# A minibinder against a leucine-rich repeat protein

The starting design is an 80-residue minibinder that lays one strand alongside a strand of its target and rests a helix on the neighbouring surface. The target is a disease resistance R13L4/SHOC-2-like LRR domain-containing protein from Bilateria, possibly a single domain of it. All structures and binding outcomes here are computational estimates, and none has been measured.

Target sequence: MRRNDKNQRKEHHHSAPPEEGTEMSYVDKGISNFGQLHLNYENSRLTNLTLSHNKITLLPSNISDLTSLESLNLWNNHIEELPATISALPNLKLLNVGMNRLNKLPRGFGSFQKLEILDLTYNNLNEHSLPGNFFFMPTLRALYLGDNDFEGFPEDVGHLTNLQILVLRENDIIDLPRQLGACNKLKELHIQAKKENLFENNFLFLG

Starting design: GRRARLLPDVITDAERALDRALNEAVAELARDPDTTNGEYIYVIAEVASEHGFDNASIVLPDDGVTALVRLYDDDGRPLR

Below, residues numbered up to 80 belong to the binder, and those numbered 170 or higher to the target.

Along the binder's second strand and the loop after it, Ala56, Ile58 and Leu60 form backbone hydrogen bonds with target Ile191, Leu189 and Lys187, respectively. Asp62 adds a salt bridge to Lys187. On the binder's second helix, Asn37 and Gly38 bond to the target backbone, Ile41 lies against Leu186, Lys187 and Leu189, and Tyr42 covers Leu176, Pro177 and Arg178.

Each step mutates the current lead, meaning the best design so far, and is judged against it.

## 1. Leu60Asp/Asp75Glu

Both mutations fall in binder loops. Leu60 pairs with the backbone of target Lys187, and Asp75 only grazes Lys195. Due to these mutations, the predicted interaction is severely undermined, and the starting design stays.

No reliable pose emerges, so there are no new contacts to interpret. A carboxylate replacing leucine at the end of the paired strand may be costly to desolvate, but either mutation could be responsible.

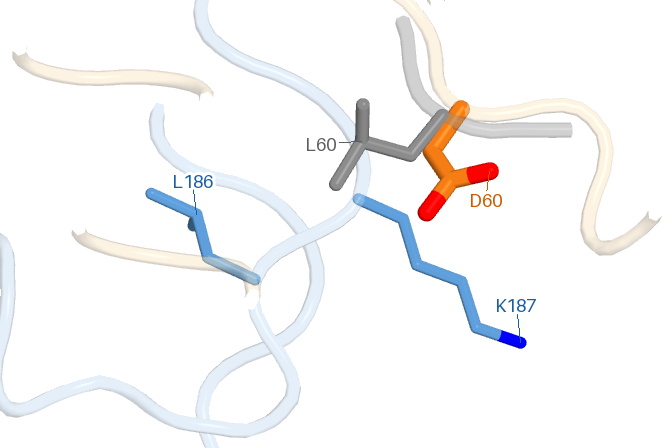
Leu60Asp near target Leu186 and Lys187, with the old side chain gray, the new one orange and target residues blue. Each close-up shows one of several predicted models, with close polar atoms joined by dashes; the discussion ignores those that don't recur across predictions.

## 2. Asn23Gln/Ala56Tyr

Asn23, in the first helix, has no lasting target contact, while strand residue Ala56 meets target Ile191 through its backbone alone. For binding to the target, the pair is predicted to be beneficial, and it is carried forward.

Tyr56 keeps the backbone bond and adds packing against Ile191. Ile58 now lies against Leu189, although Asn37 stops packing with Leu186 and Ser57 loses a hydrogen bond to His190. As Gln23 stays out of contact, the likelier cause is the aromatic ring covering hydrophobic surface that alanine cannot reach.

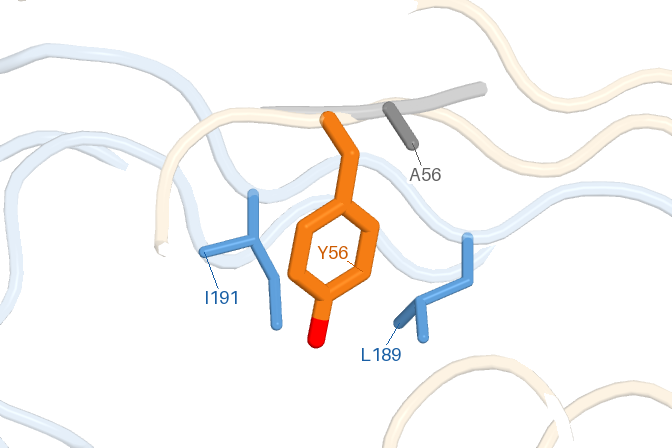
Ala56Tyr beside target Leu189 and Ile191.

## 3. Ile41Leu/Ala45Val

In the second helix, Ile41 touches target Leu186, Lys187 and Leu189, while Ala45 just reaches Leu176 and Leu189. Calculations indicate that the mutations strongly disfavor complex formation, and neither is kept.

Val45 rests against Leu176, but Leu41 retains only Leu186. Nearby, Thr36 exchanges its hydrogen bond to Gly181 for one to Asn184. Altered branching and added bulk probably spoil the seating of the helix, even though both side chains remain hydrophobic.

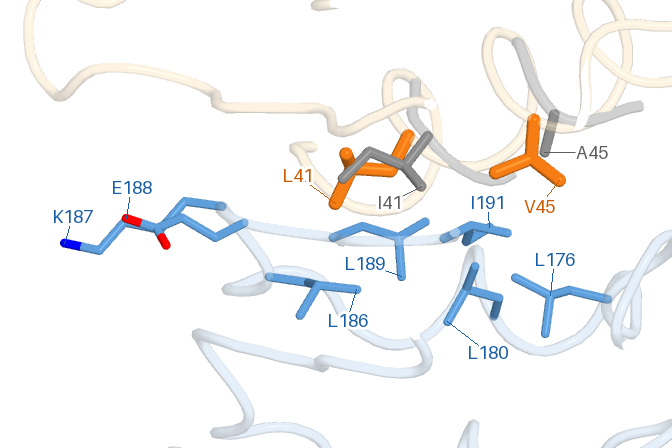
Ile41Leu/Ala45Val among target residues including Leu176, Leu186, Lys187 and Leu189.

## 4. Ile41Phe/Ile58Val

These isoleucines converge on target Leu189 from helix and strand, with Ile41 also touching Leu186 and Lys187. The predicted call is sharply reduced binding, so the current lead stands.

Phe41 keeps its predecessor's partners and adds Glu188, while Val58 holds the backbone bond to Leu189 but loses the packing. The ring may be too bulky for this space, though its effect is not isolated. Touching more residues need not mean fitting better.

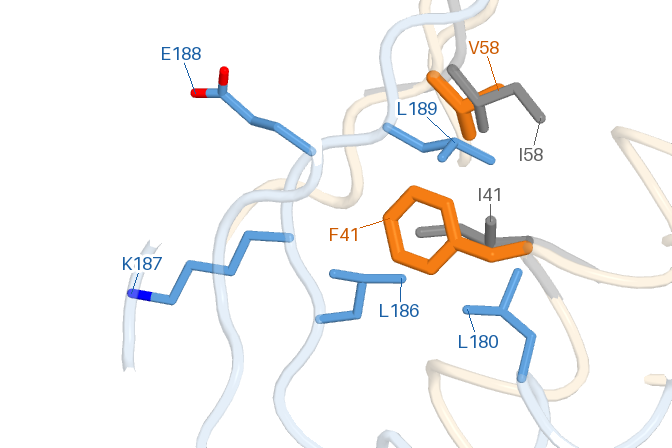
Ile41Phe/Ile58Val with target Leu180 and Leu186 through Leu189.

## 5. Glu39Tyr/Ile58Leu

Helix residue Glu39 rests on target Gly181, and Ile58 both bonds to and lies against Leu189. Following these mutations, the modelled complex shows impaired binding, and both are dropped.

Tyr39 keeps Gly181 and gains a hydrogen bond to Arg178, Leu58 preserves both interactions with Leu189, and Ser57 regains its bond to His190. These contacts do not explain the loss. Removing a negative charge near Arg178 could contribute, as could leucine's weaker preference for strands.

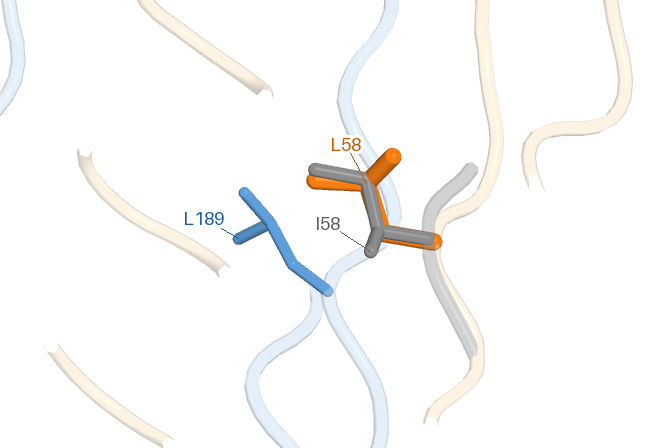
Ile58Leu beside target Leu189.

## 6. Tyr56Trp/Asp75Ser

Tyr56 covers target Ile191, and in the current lead Asp75 forms a salt bridge with Lys195. Due to the two mutations, the computed interaction is greatly weakened, and the variant is set aside.

Trp56 keeps the backbone bond and spans Ile191 and Leu189, but Ile58 loses its own packing against Leu189. Ser75 falls out of contact. The larger ring may displace its neighbour, and the missing salt bridge offers an equally plausible cause.

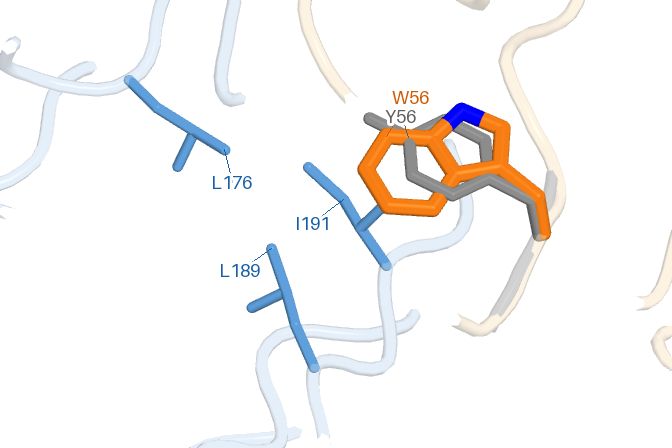
Tyr56Trp with target Leu176, Leu189 and Ile191, the old binder overlaid on the new pose.

## 7. Asp54Ser/Asn55His

At the entrance to the binder's pairing strand, Asp54 brushes target Ile191, while Asn55 lies against Gln192 and bonds to the backbone of Ala193. For predicted binding, the pair is essentially neutral, and the current lead is retained.

His55 keeps Gln192 but loses the bond to Ala193, which now pairs with the backbone of Ser54. One hydrogen bond appears to compensate for the other.

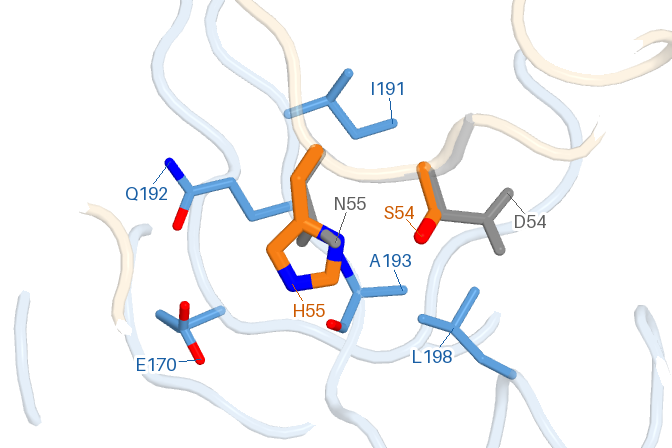
Asp54Ser/Asn55His near target Ile191, Gln192, Ala193 and Leu198, the old binder overlaid on the new pose.

## 8. Ile58Leu/Tyr72Phe

Ile58 sits against target Leu189, whereas Tyr72, in the third strand, has no persistent target contact in the current lead. Calculations indicate that this pair heavily disfavors complex formation, and it is discarded.

Leu58 retains only its backbone bond, and Phe72 remains off the target. Hydrogen bonds gained by Thr36 and Ser57 do not make up the difference. A second loss involving Leu58 casts suspicion on its shape, although removing the tyrosine hydroxyl might also disturb the binder's fold.

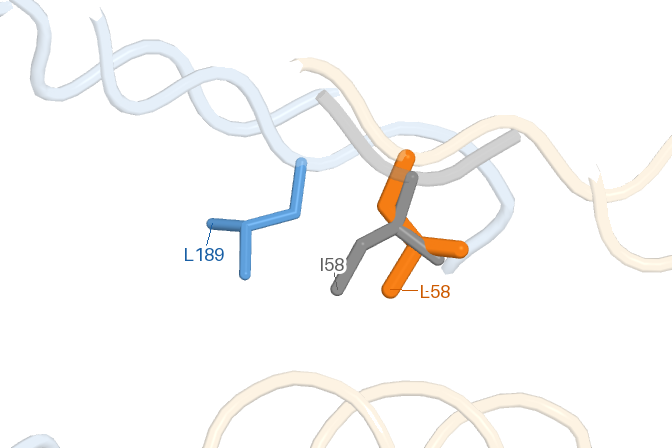
Ile58Leu with target Leu189.

## 9. Tyr42Trp/Asp54Asn

On the helix, Tyr42 covers target Leu176, Pro177 and Arg178, while loop residue Asp54 scarcely reaches Ile191. The prediction is enhanced binding, and both mutations join the current lead.

Trp42 lies on Pro177 and Arg178. Asn54 settles against Ile174 and Leu198 and forms a backbone bond with Ala193. Ser49 gains a hydrogen bond to Asp175, and Thr36 switches its bond from Gly181 to Asn184. A neutral amide probably sits more easily than a carboxylate among these hydrophobic groups, though the broader ring may share the credit.

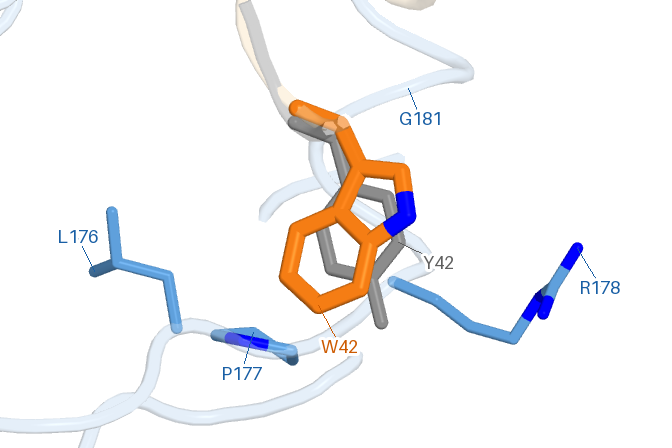
Tyr42Trp with target Leu176, Pro177, Arg178 and Gly181.

## 10. Leu60Ala/Asp74Ser

Leu60 pairs with the backbone of target Lys187. In another loop, Asp74 leans on Lys195 and bonds through its backbone to Gln192. Following the mutations, the complex shows poorer predicted binding, and neither is adopted.

Ala60 preserves the backbone bond, but Ser74 only skims the target. Despite extra packing by Glu39 and Trp42, trimming the two side chains seems to remove useful support from the loops.

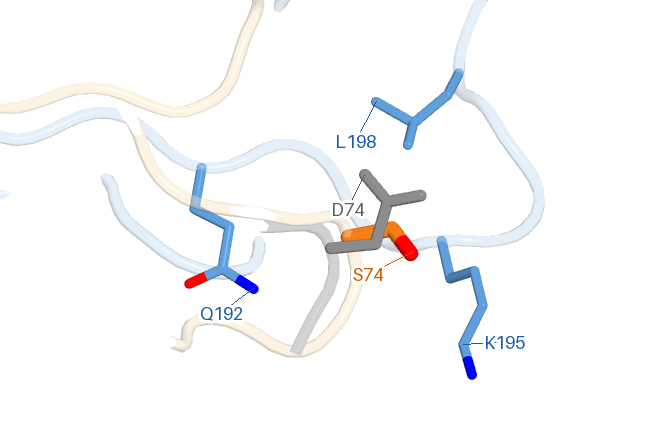
Asp74Ser near target Gln192, Lys195 and Leu198.

## 11. Val10Pro/Glu50Arg

Neither Val10, in an early loop, nor Glu50, in the second helix, touches the target consistently. Due to these mutations, the modelled interaction is reinforced, and the variant becomes the current lead.

Pro10 and Arg50 also stay out of contact. Leu60 gains packing against target Lys187 and Asp74 loses its bond to Gln192, which hardly explains the gain. Proline may stiffen the loop, or arginine may improve the charge balance.

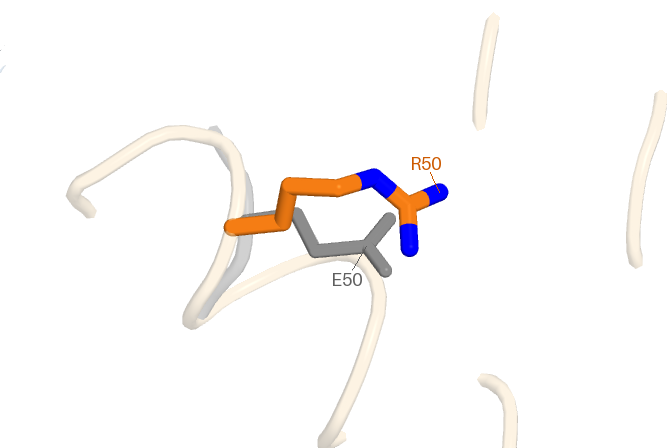
Glu50Arg, with no target residue near enough to draw.

## 12. Tyr56His/Asp75Asn

Tyr56 bonds to and covers target Ile191, while Asp75 now lightly touches Gln192 and Lys195. For binding to the target, the pair is computed to be highly detrimental, and it is rejected.

His56 keeps both interactions with Ile191, and Asn75 still grazes Lys195. Contacts around the helix rearrange, with Ser49 losing its bond to Asp175. A smaller, more polar ring probably covers Ile191 less well, and losing the negative charge near Lys195 may add to the cost.

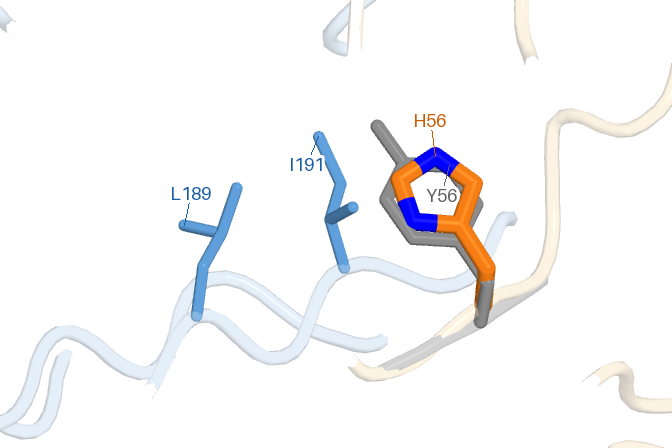
Tyr56His beside target Leu189 and Ile191.

## 13. Ile58Val/Asp74Ile

Ile58 lies against target Leu189, and Asp74 against Lys195. Calculations indicate that the mutations are roughly neutral toward complex formation, so the current lead is unchanged.

Val58 keeps the backbone bond without the packing, and Ile74 makes only glancing contact with Lys195. Valine, β-branched like isoleucine, may support the strand adequately. This points to Phe41 as the larger problem in step 4, although the surrounding designs differ.

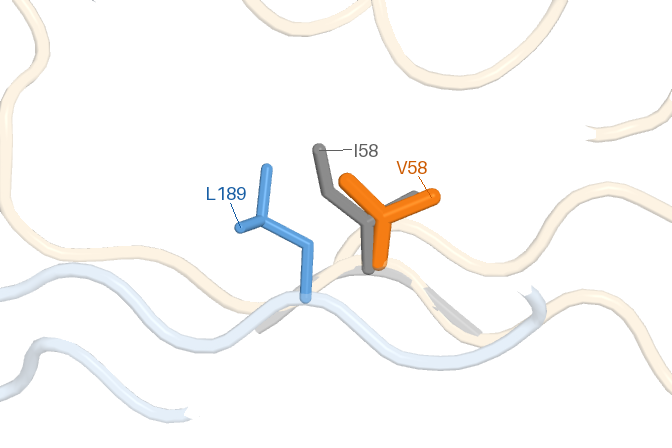
Ile58Val beside target Leu189.

## 14. Asn54Arg/Leu60Gln

Asn54 touches target Ile174 and Leu198 and bonds to Ala193, while Leu60 both bonds to and rests on Lys187. The predicted verdict is reduced binding, and the pair is left behind.

Both backbone bonds survive, but Arg54 loses Leu198 and Gln60 no longer packs with Lys187. Asn37 and Ser49 also lose hydrogen bonds to Leu186 and Asp175. Long polar side chains seem ill suited to the nonpolar contacts at either end of the strand.

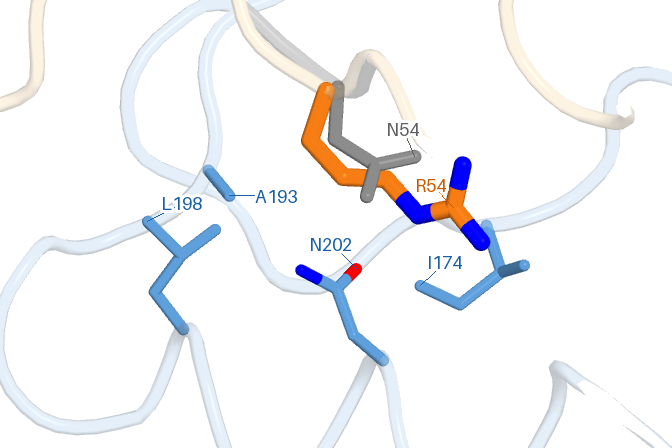
Asn54Arg among target Ile174, Ala193, Leu198 and Asn202.

## 15. Ile58Gln/Asp62Trp

Ile58 meets target Leu189, and loop residue Asp62 forms the salt bridge with Lys187. Following these mutations, the complex shows severely impaired binding in the model, and the current lead holds.

Gln58 keeps only its backbone bond, and Trp62 makes no stable contact. The bonds from Asn37 to Leu186 and from Ser49 to Asp175 disappear again. The lost charge pair and a polar amide beside Leu189 are both likely penalties.

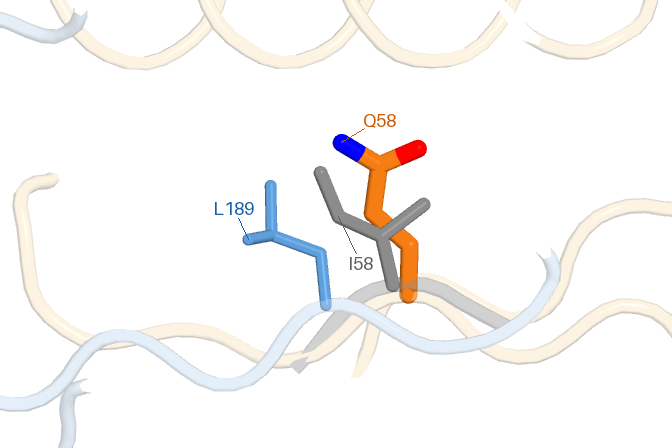
Ile58Gln beside target Leu189.

## 16. Thr36His/Asp74Leu

Just before the second helix, Thr36 touches and hydrogen-bonds to target Asn184, while Asp74 rests on Lys195. With these mutations, the predicted interaction is largely undisturbed, and they are not carried forward.

His36 stays against Asn184 without the hydrogen bond, Leu74 moves to Leu198, and Ile41 loses contact with Lys187. Both mutated loop positions appear able to trade contacts at little net cost.

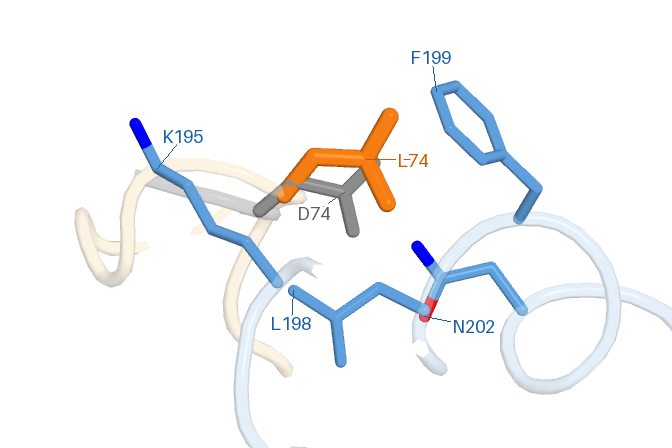
Asp74Leu near target Lys195, Leu198, Phe199 and Asn202.

## 17. Pro10Lys/Trp42Tyr

Pro10 has no regular target contact, whereas Trp42 in the current lead spans target Leu176, Pro177 and Arg178. For binding, this pair is predicted to be strongly detrimental, and it is not kept.

The binder shifts on the target. Tyr42 touches Pro177 and Arg178 but misses Leu176, Lys10 remains out of contact, and Ser57 gains a bond to His190. Together with step 9, this suggests that tryptophan helps seat the helix, though the loss of proline may matter too.

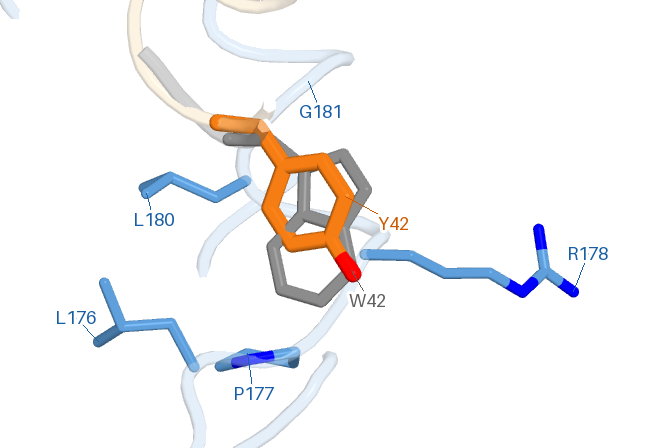
Trp42Tyr with target Leu176, Pro177, Arg178, Leu180 and Gly181.

## The resulting design and the target's preferences

The best design is that of step 11, which carries Val10Pro/Asn23Gln/Tyr42Trp/Glu50Arg/Asp54Asn/Ala56Tyr. Its predicted binding is far better than that of the starting design, and its interface is modelled with confidence.

Final design: GRRARLLPDPITDAERALDRALQEAVAELARDPDTTNGEYIWVIAEVASRHGFNNYSIVLPDDGVTALVRLYDDDGRPLR

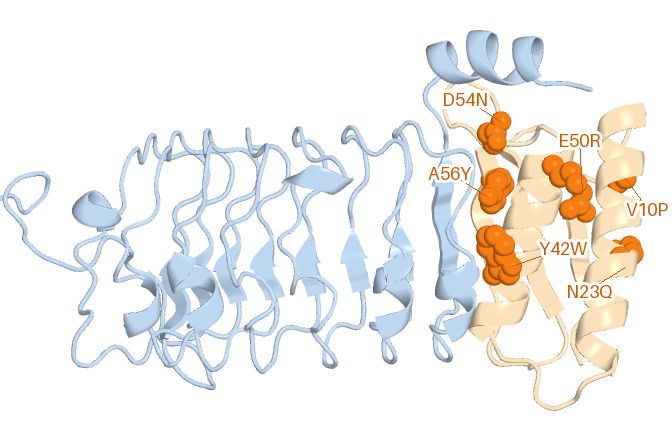
The final complex, with the target pale blue, the binder pale orange and side chains that differ from the start as orange spheres.

The predictions favor a binder that pairs its backbone with target Lys187, Leu189, Ile191 and Ala193 and covers the adjacent nonpolar surface with closely fitted side chains. That means neutral asparagine at binder position 54, tyrosine at 56, a β-branched hydrophobic residue at 58 and leucine at 60. On the helix, they favor isoleucine at 41, small alanine at 45 and tryptophan at 42, over target Leu176 to Arg178. Aspartates at 62 and 75, near target Lys187 and Lys195, are best retained. Positions 36 and 74 appear more permissive, and any benefit from Pro10 or Arg50 seems indirect.

Designs fare worse in the predictions when they carry leucine or phenylalanine at 41, tryptophan or histidine at 56, leucine or glutamine at 58, or a small or polar residue at 60. Because every mutation comes with a partner, each single-position preference remains an inference. Together they suggest that this target rewards matching shape and well-placed charge more than added bulk.